Refining a minibinder against a RiboL-PSP-HEPN domain protein

An isoleucine at the very end of the target sequence is the most distinctive residue of this site, offering a binder both a greasy side chain and exposed backbone atoms. The target is a RiboL-PSP-HEPN domain-containing protein from Bacteroidota, possibly just one domain of it, and the binder is a helical miniprotein of 68 residues. Every structure and binding outcome here is a computer prediction, not a measurement.

Target sequence: MNEKAKPTITEFFLEKVNNTYDKNGQHLIYNFFLIFSRFECALKESGYHNRSETKLQPDWDGFIISIRENFNPFTNQILEEAVNYLKNNPPKVQIFSDGNLEWKPRVGDINQPLINKLSLSIRDVRNNLFHGGKFNGNYKEDESRNYILLKSVIVVLQEWLSLNDTVKENFKNDI

Starting binder: SLTFEDLNYSEKLLVALMLFFSEQNGGKIGMDQFFRQFSNLPDLDKEEFAEIYAVYEQKFAELEAEQQ

The predicted pose of the binder on its target:
């Protein structure tokens, strides 16, 4: 069968409903959301959660504590480049100020370790992409930055999975 | 009943994620699995999520029929 001549279900769907200017970028965005959602599910299944009886949330800070002593951003060049990109080019956050929606740098704790800043940035990427929409334009207005940002996040998440065997096994399990 | 065109941006994105994940998985995925997978992504309760899931089901069936 010549699979190159016939689009996959995903390619057909994207062309019909999303005005697919950049299919590779859209696939990267979808892969990021799948990976991130799997990660949060794995955190909760691994006991990294808030123990809520109403709405269970992943405990990213508890997870970071579990890996911080073994996290070394200089382990290899791919990881080092990803970490440096996120450190130097963090996503902005949406705020409400004086009756207006604005995009501003995250105001963070100056004493916060790098690994904690990375986890917040990764969550900010998810929030901006899922809730930002076409009105805030990060997806459409800077595809090259979004591409590098998403690839960098995925590299960091893959490294973090390697540092916690319980979360890694739950990430690999079925949905 | 809702159609894909009735959905807002985030809801359309959620349906697109479900379809993309179904393709990677090699088949249709059930509502409880998707709710567990995406429970922290949308700010939807289970009833609201079921409405979006129904749109996914309709779209998935349409795409399967087109590929026969």
């Amino acid at each position: 069968m010549n699979e190159k001549a016939k689009p996959t279900i995903t390619e057909f769907f994207l062309e019909k409903v999303n005005n697919t200017y950049d299919k590779n970028g859209q696939h990267l965005i979808y892969n990021f959301f799948l990976i991130f959602s799997r990660f949060e599910c794995a955190l909760k299944e691994s006991g990294y959660h808030n123990r809520s009886e109403t709405k269970l949330q992943p405990d990213w800070d508890g997870f970071i504590i579990s890996i911080r002593e073994n996290f070394n951003p200089f382990t290899n060049q791919i990881l080092e480049e990803a970490v440096n990109y996120l450190k130097n080019n963090p996503p902005k956050v949406q705020i409400f100020s004086d009756g207006n929606l604005e995009w501003k740098p995250r105001v963070g704790d100056i004493n916060q370790p790098l690994i904690n800043k990375l986890s917040l940035s990764i969550r900010d990427v998810r929030n901006n992409l899922f809730h930002g929409g076409k009105f805030n334009g990060n997806y459409k207005e800077d595809e090259s930055r979004n591409y590098i940002l998403l690839k960098s996040v995925i590299v960091v998440l893959q490294e973090w999975l390697s540092l916690n065997d319980t979360v890694k096994e739950n990430f690999k399990n079925d949905i | 009943s809702l159609t894909f065109e009735d959905l807002n941006y985030s809801e359309k994105l959620l349906v697109a994620l479900m379809l993309f994940f179904s393709e990677q998985n090699g088949g249709k995925i059930g509502m409880d699995q998707f709710f567990r997978q995406f429970s922290n992504l949308p700010d939807l309760d289970k009833e609201e999520f079921a409405e979006i899931y129904a749109v996914y089901e309709q779209k998935f069936a349409e795409l399967e029929a087109e590929q026969q």

In the starting model, the binder's helix 1 lies against target Y30, F33 and L34, while helix 2 meets target S37, R38 and the terminal I175. The following loop reaches target K44, K55 and F130, and helix 3 touches target I9, F12 and F13. Every swap is in the binder, and each mutant is made from the running best and compared with it.

1. With Q67N, predicted affinity is far lower. Binder Q67, near the end of helix 3, only grazes target P7, T8 and I9, and the mutant has no reliable bound pose. Asparagine is one methylene shorter and less suited to a helix, but such faint contacts do not explain so large a loss. Q67 stays.

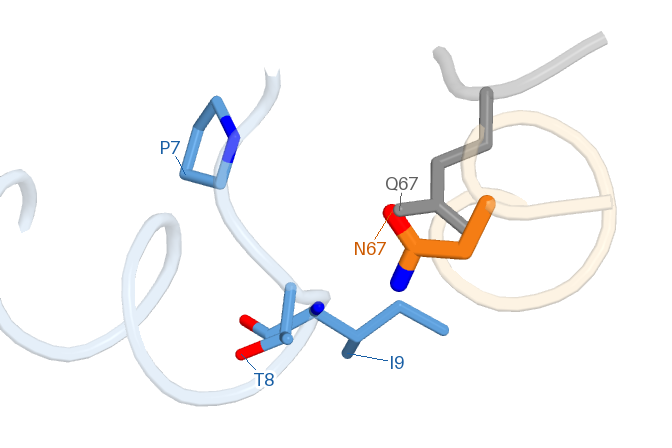
Q67N beside target P7, T8 and I9, with the old side chain in gray, the new one in orange and target residues in blue. Dashes in these pictures mark polar contacts in a single prediction; the discussion ignores those that don't recur across predictions.

2. F21V leaves predicted affinity about the same. The phenylalanine in helix 1 packs against target L34 and I175, whereas valine reaches only L34. Elsewhere, binder F20 loses target N31, binder Y9 moves from target G133 to H131, and binder R36 approaches the like-charged target R38. A smaller hydrophobic residue seems adequate at 21, but the swap is not kept.

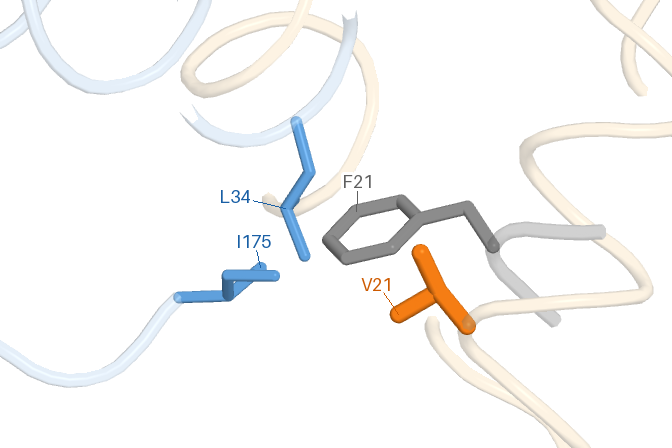
F21V with target L34 and I175.

3. Predicted affinity decreases sharply with N40E. From the loop after helix 2, the asparagine hydrogen-bonds to target K44 and Q57 and to the backbone of L56. A glutamate might look attractive beside a lysine, yet the model cannot place this mutant with confidence. Glutamate is longer, cannot donate a hydrogen bond and would bring negative charge near target E40, any of which could upset this polar network. N40 is retained.

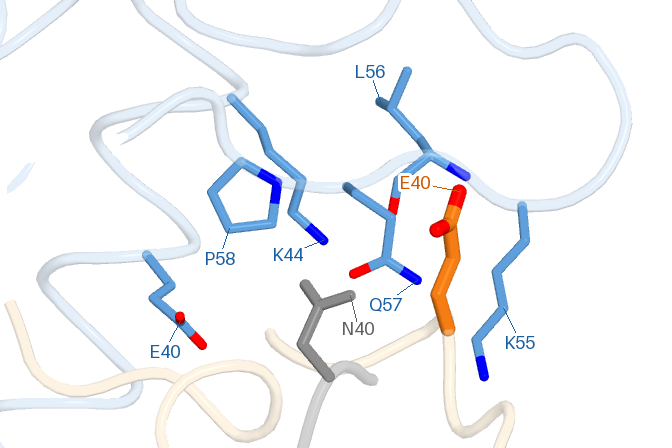
N40E among target E40, K44, K55, L56, Q57 and P58.

4. E23S increases predicted affinity. The glutamate in helix 1 just brushes target T8, I9 and T10, and the serine has no consistent contact at all. Elsewhere, binder F34 now packs against target I175. Removing a long, charged side chain with no partner may let the surfaces settle together more easily, though this is an inference. The mutant becomes the running best.

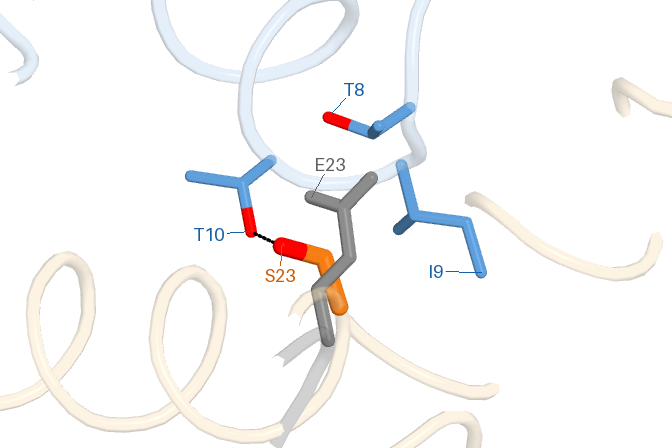
E23S near target T8, I9 and T10.

5. For Q24L, predicted affinity is much lower. Binder Q24 has no stable contact with the target at this stage, and the leucine mutant yields no trustworthy complex. The position may prefer a polar side chain, but no lost contact accounts for the result. The swap is dropped.

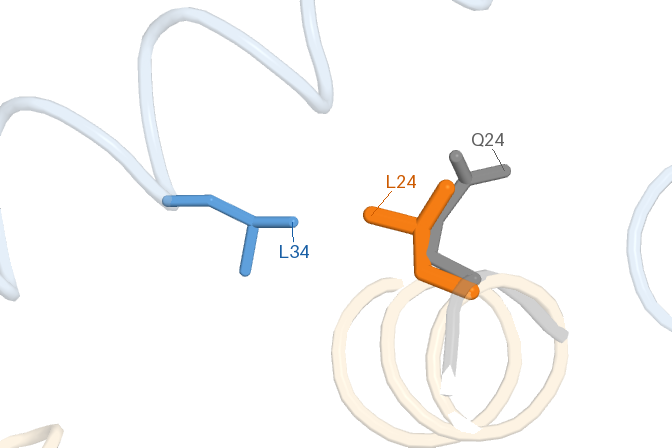
Q24L with target L34.

6. F20S brings a large decrease in predicted affinity. The ring of binder F20 lies against target H27, Y30, N31 and L34, and with serine there is no convincing pose. A small polar side chain cannot cover that broad patch, so helix 1 probably loses an anchor. F20 stays.

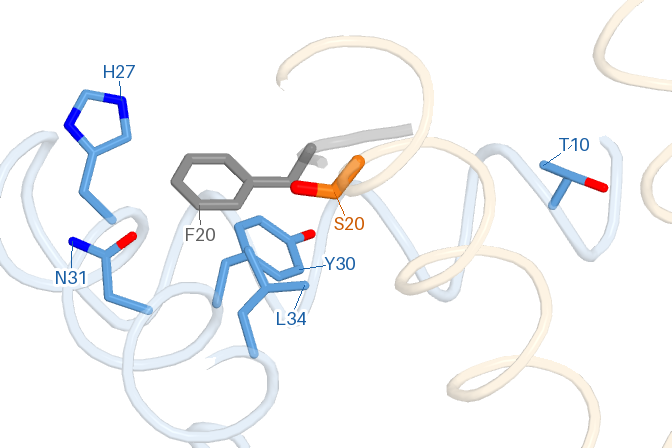
F20S facing target T10, H27, Y30, N31 and L34.

7. With L41K, predicted affinity decreases steeply. This loop leucine nestles against target F33, R126 and F130, and the lysine mutant finds no dependable binding position. Lysine would put a positive charge into a largely hydrophobic pocket and next to an arginine, a likely mismatch on both counts. The running best is unchanged.

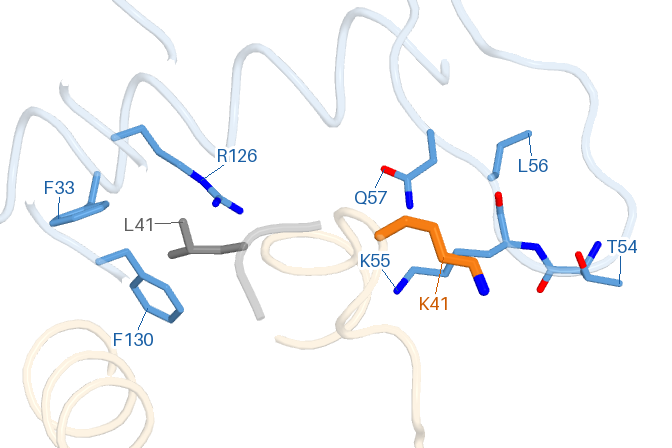
L41K with target F33, K55, R126, F130 and nearby residues.

8. L41I also makes predicted affinity far lower. Isoleucine has the size and greasiness of leucine, yet the model no longer settles on a pose that would preserve the packing with target F33, R126 and F130. Together with the lysine mutant, this suggests that the pocket needs the right shape as well as hydrophobicity. Branching next to the backbone could alter either the fit or the loop's conformation. Leucine remains.

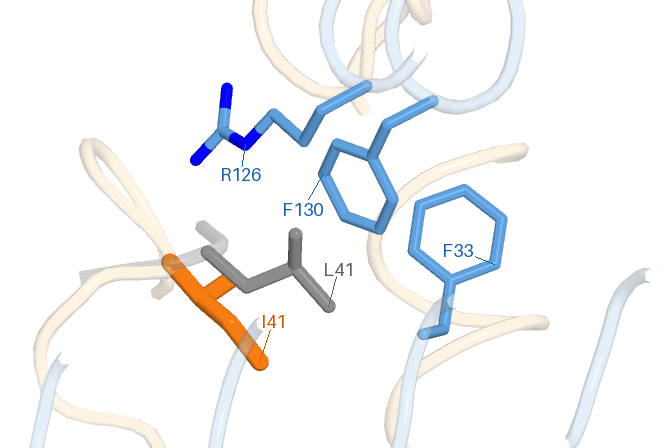
L41I with target F33, R126 and F130.

9. Predicted affinity is much lower for K59E. Binder K59, in helix 3, touches target F13 in the starting model but has no lasting contact in the running best. The mutant's placement is uncertain. Reversing the charge may disturb the binder itself or its overall electrostatics, but the contacts offer no explanation. K59 is kept.

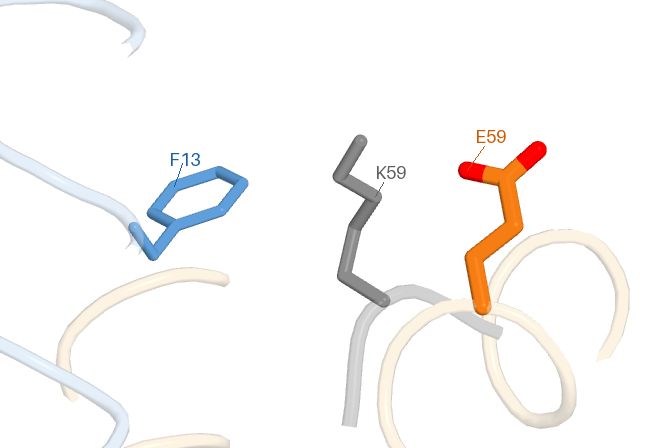
K59E near target F13.

10. Q37L gives higher predicted affinity. The glutamine in helix 2 hydrogen-bonds to the backbone of target L34 and packs against target R38 and I175. Leucine gives up that bond, keeps both packing partners and adds target S37, while binder F34 loses its contact with I175. A nonpolar side chain seems better suited to lying between the isoleucine and the aliphatic stem of the arginine. This is the new running best.

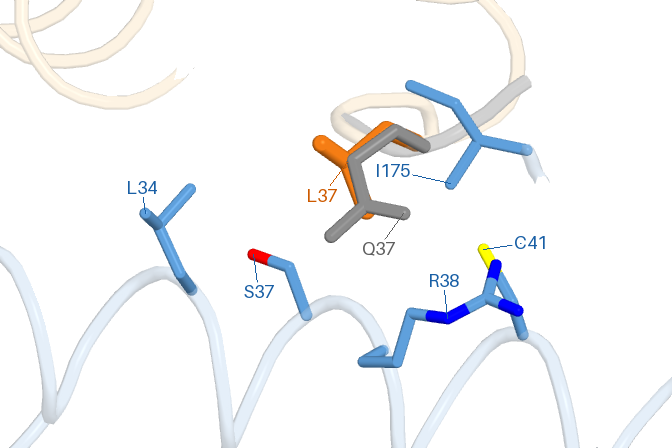
Q37L among target L34, S37, R38, C41 and I175.

11. Predicted affinity increases with L17I. Leucine packs against target Y30 and F33, and isoleucine keeps both while also reaching L34. The whole binder shifts: its Y9 picks up target N136, its F4 leaves target F13, and its F38 leaves target L34 and S37. The gain may come from the local fit, the new pose or both. The same exchange that is so costly at 41 helps here, so a conservative swap has to be judged in its setting. I17 is carried forward.

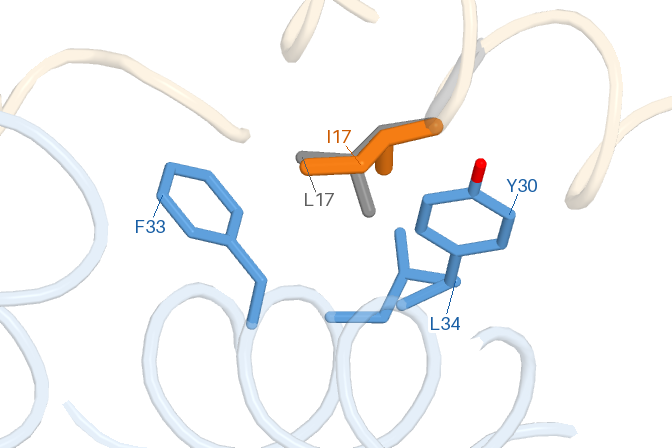
L17I with target Y30, F33 and L34.

12. L44G decreases predicted affinity greatly. Binder L44 makes no regular contact with the target, yet the glycine mutant cannot be placed reliably. Glycine removes the side chain and frees the backbone, so it may loosen the loop that presents binder N40 and L41, although the contacts cannot show this. The swap is discarded.

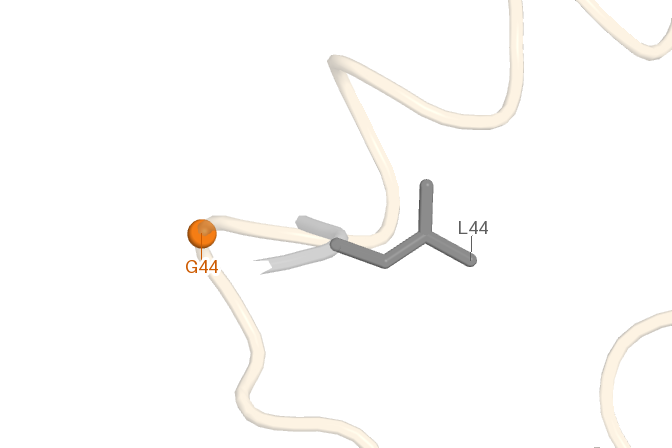
L44G, with no target residue close enough to be drawn.

13. With A16Q, predicted affinity is essentially unchanged. Alanine and glutamine both rest against target Y30, and the longer side chain finds no additional partner. This spot on helix 1 appears to have room to spare. The running best keeps its alanine.

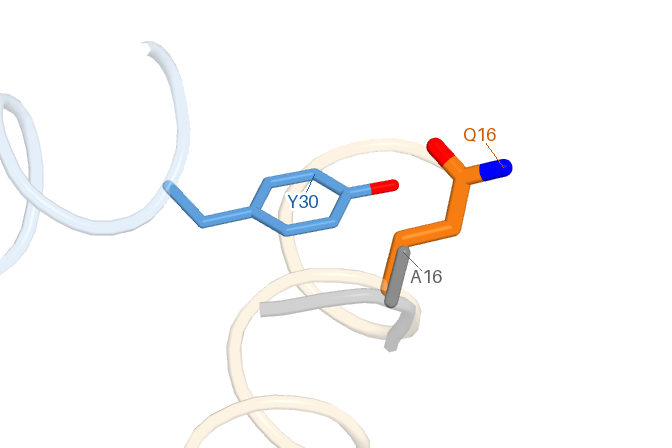
A16Q beside target Y30.

14. Predicted affinity is far lower with L37A. In the running best, the leucine now packs against target F13 as well as S37, R38 and I175, and the alanine mutant has no credible pose. A lone methyl group probably cannot bridge these residues. Comparing glutamine, leucine and alanine suggests that the position needs bulk, preferably nonpolar. L37 stays.

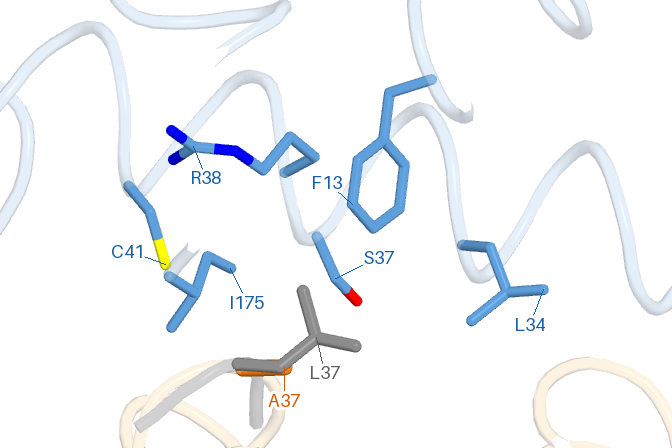
L37A among target F13, L34, S37, R38, C41 and I175.

15. A16Q/Q24E/N25I increases predicted affinity. Position 16 still packs against target Y30. Binder Q24 and N25 both touch target F12 beforehand; E24 keeps that contact and adds a salt bridge to target K16, while I25 packs on both I9 and F12. Binder S23 also gains a backbone hydrogen bond to target K6. Since A16Q alone makes little difference, the new charge pair and hydrophobic packing are plausible causes, but neither can be credited separately. All three swaps enter the running best.

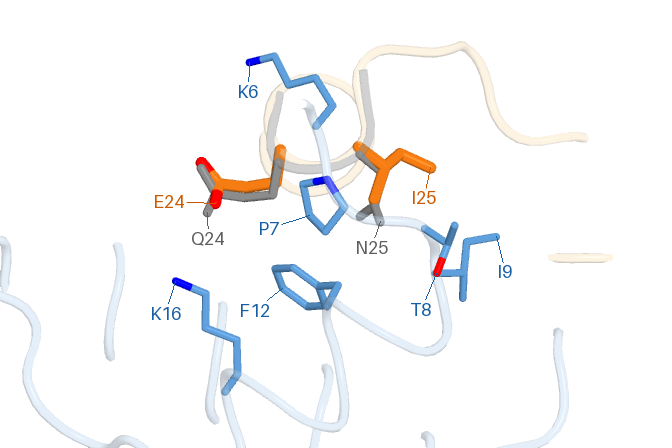
The Q24E and N25I swaps with target K6, P7, T8, I9, F12 and K16.

16. F21L has little effect on predicted affinity. The phenylalanine by now touches target I9, F12, F13, L34 and I175, of which leucine keeps only F12 and L34. Binder F20 gains target F12, perhaps compensating, while the salt bridge from binder E24 to target K16 disappears. As with valine, a smaller hydrophobic residue is tolerated, and that salt bridge seems dispensable here. F21 is retained.

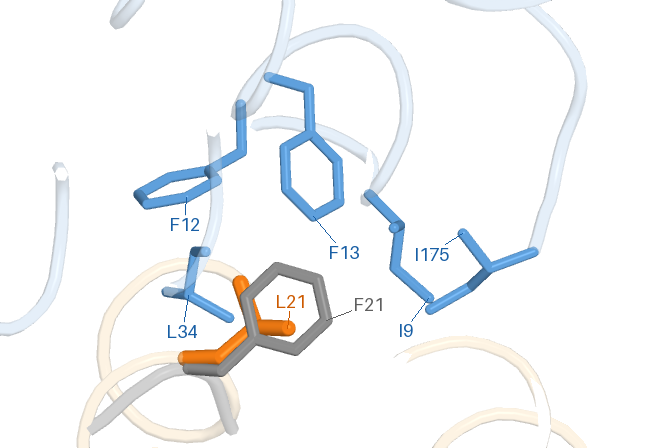
F21L with target I9, F12, F13, L34 and I175.

17. Predicted affinity holds about level with Q16E. Glutamate keeps the packing on target Y30 and adds a hydrogen bond to it. The cost of drawing a charged group away from water may offset that bond. Q16 stays.

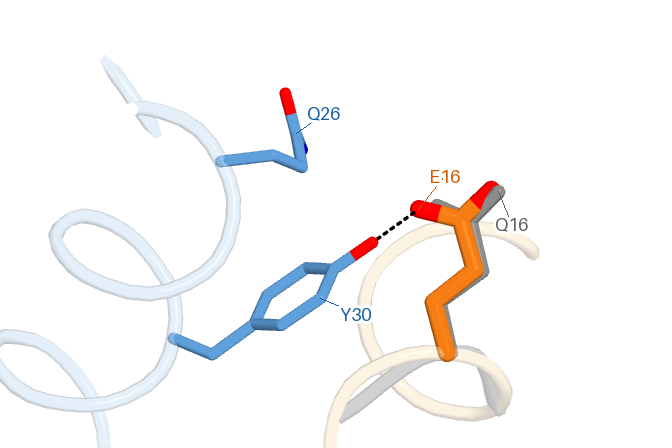
Q16E near target Q26 and Y30.

The overall best is mutant 15, which differs from the start by A16Q/L17I/E23S/Q24E/N25I/Q37L. Its predicted affinity is far higher than the starting binder's, and its interface is modelled with confidence.

Final binder: SLTFEDLNYSEKLLVQIMLFFSSEIGGKIGMDQFFRLFSNLPDLDKEEFAEIYAVYEQKFAELEAEQQ

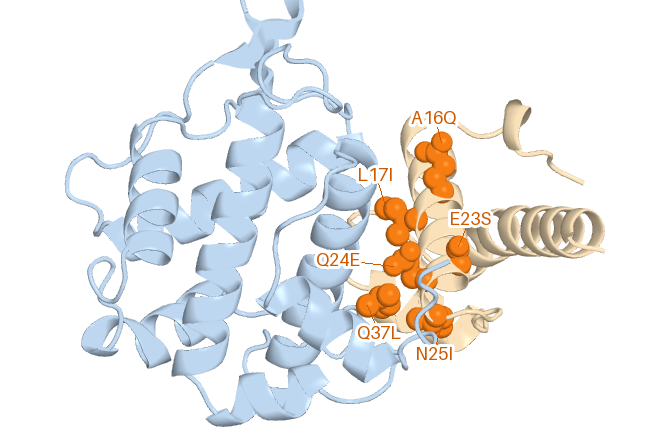
The final complex, with the target in pale blue, the binder in pale orange and the side chains that differ from the start as orange spheres.

The predictions favor a binder that covers the target's hydrophobic surfaces with well-fitting side chains. That means a large ring at binder position 20 over target H27, Y30, N31 and L34, and isoleucine at 17 against Y30, F33 and L34. Leucine is preferred at 37, between target F13, R38 and I175, and at 41, in the pocket of target F33, R126 and F130. Around this core, the models favor asparagine at 40 near target K44 and a small residue at 23. Glutamate at 24 and isoleucine at 25, facing target K16, F12 and I9, are supported only in combination with glutamine at 16.

There is latitude at binder position 16, which accepts alanine, glutamine or glutamate, and at 21, which accepts smaller hydrophobic residues. The predictions argue against shrinking 20 or 37 to a small side chain, putting glutamate at 40, or using lysine or even isoleucine at 41. They also warn against Q24L, L44G, K59E and Q67N, so a position with little or no target contact is not necessarily free to change.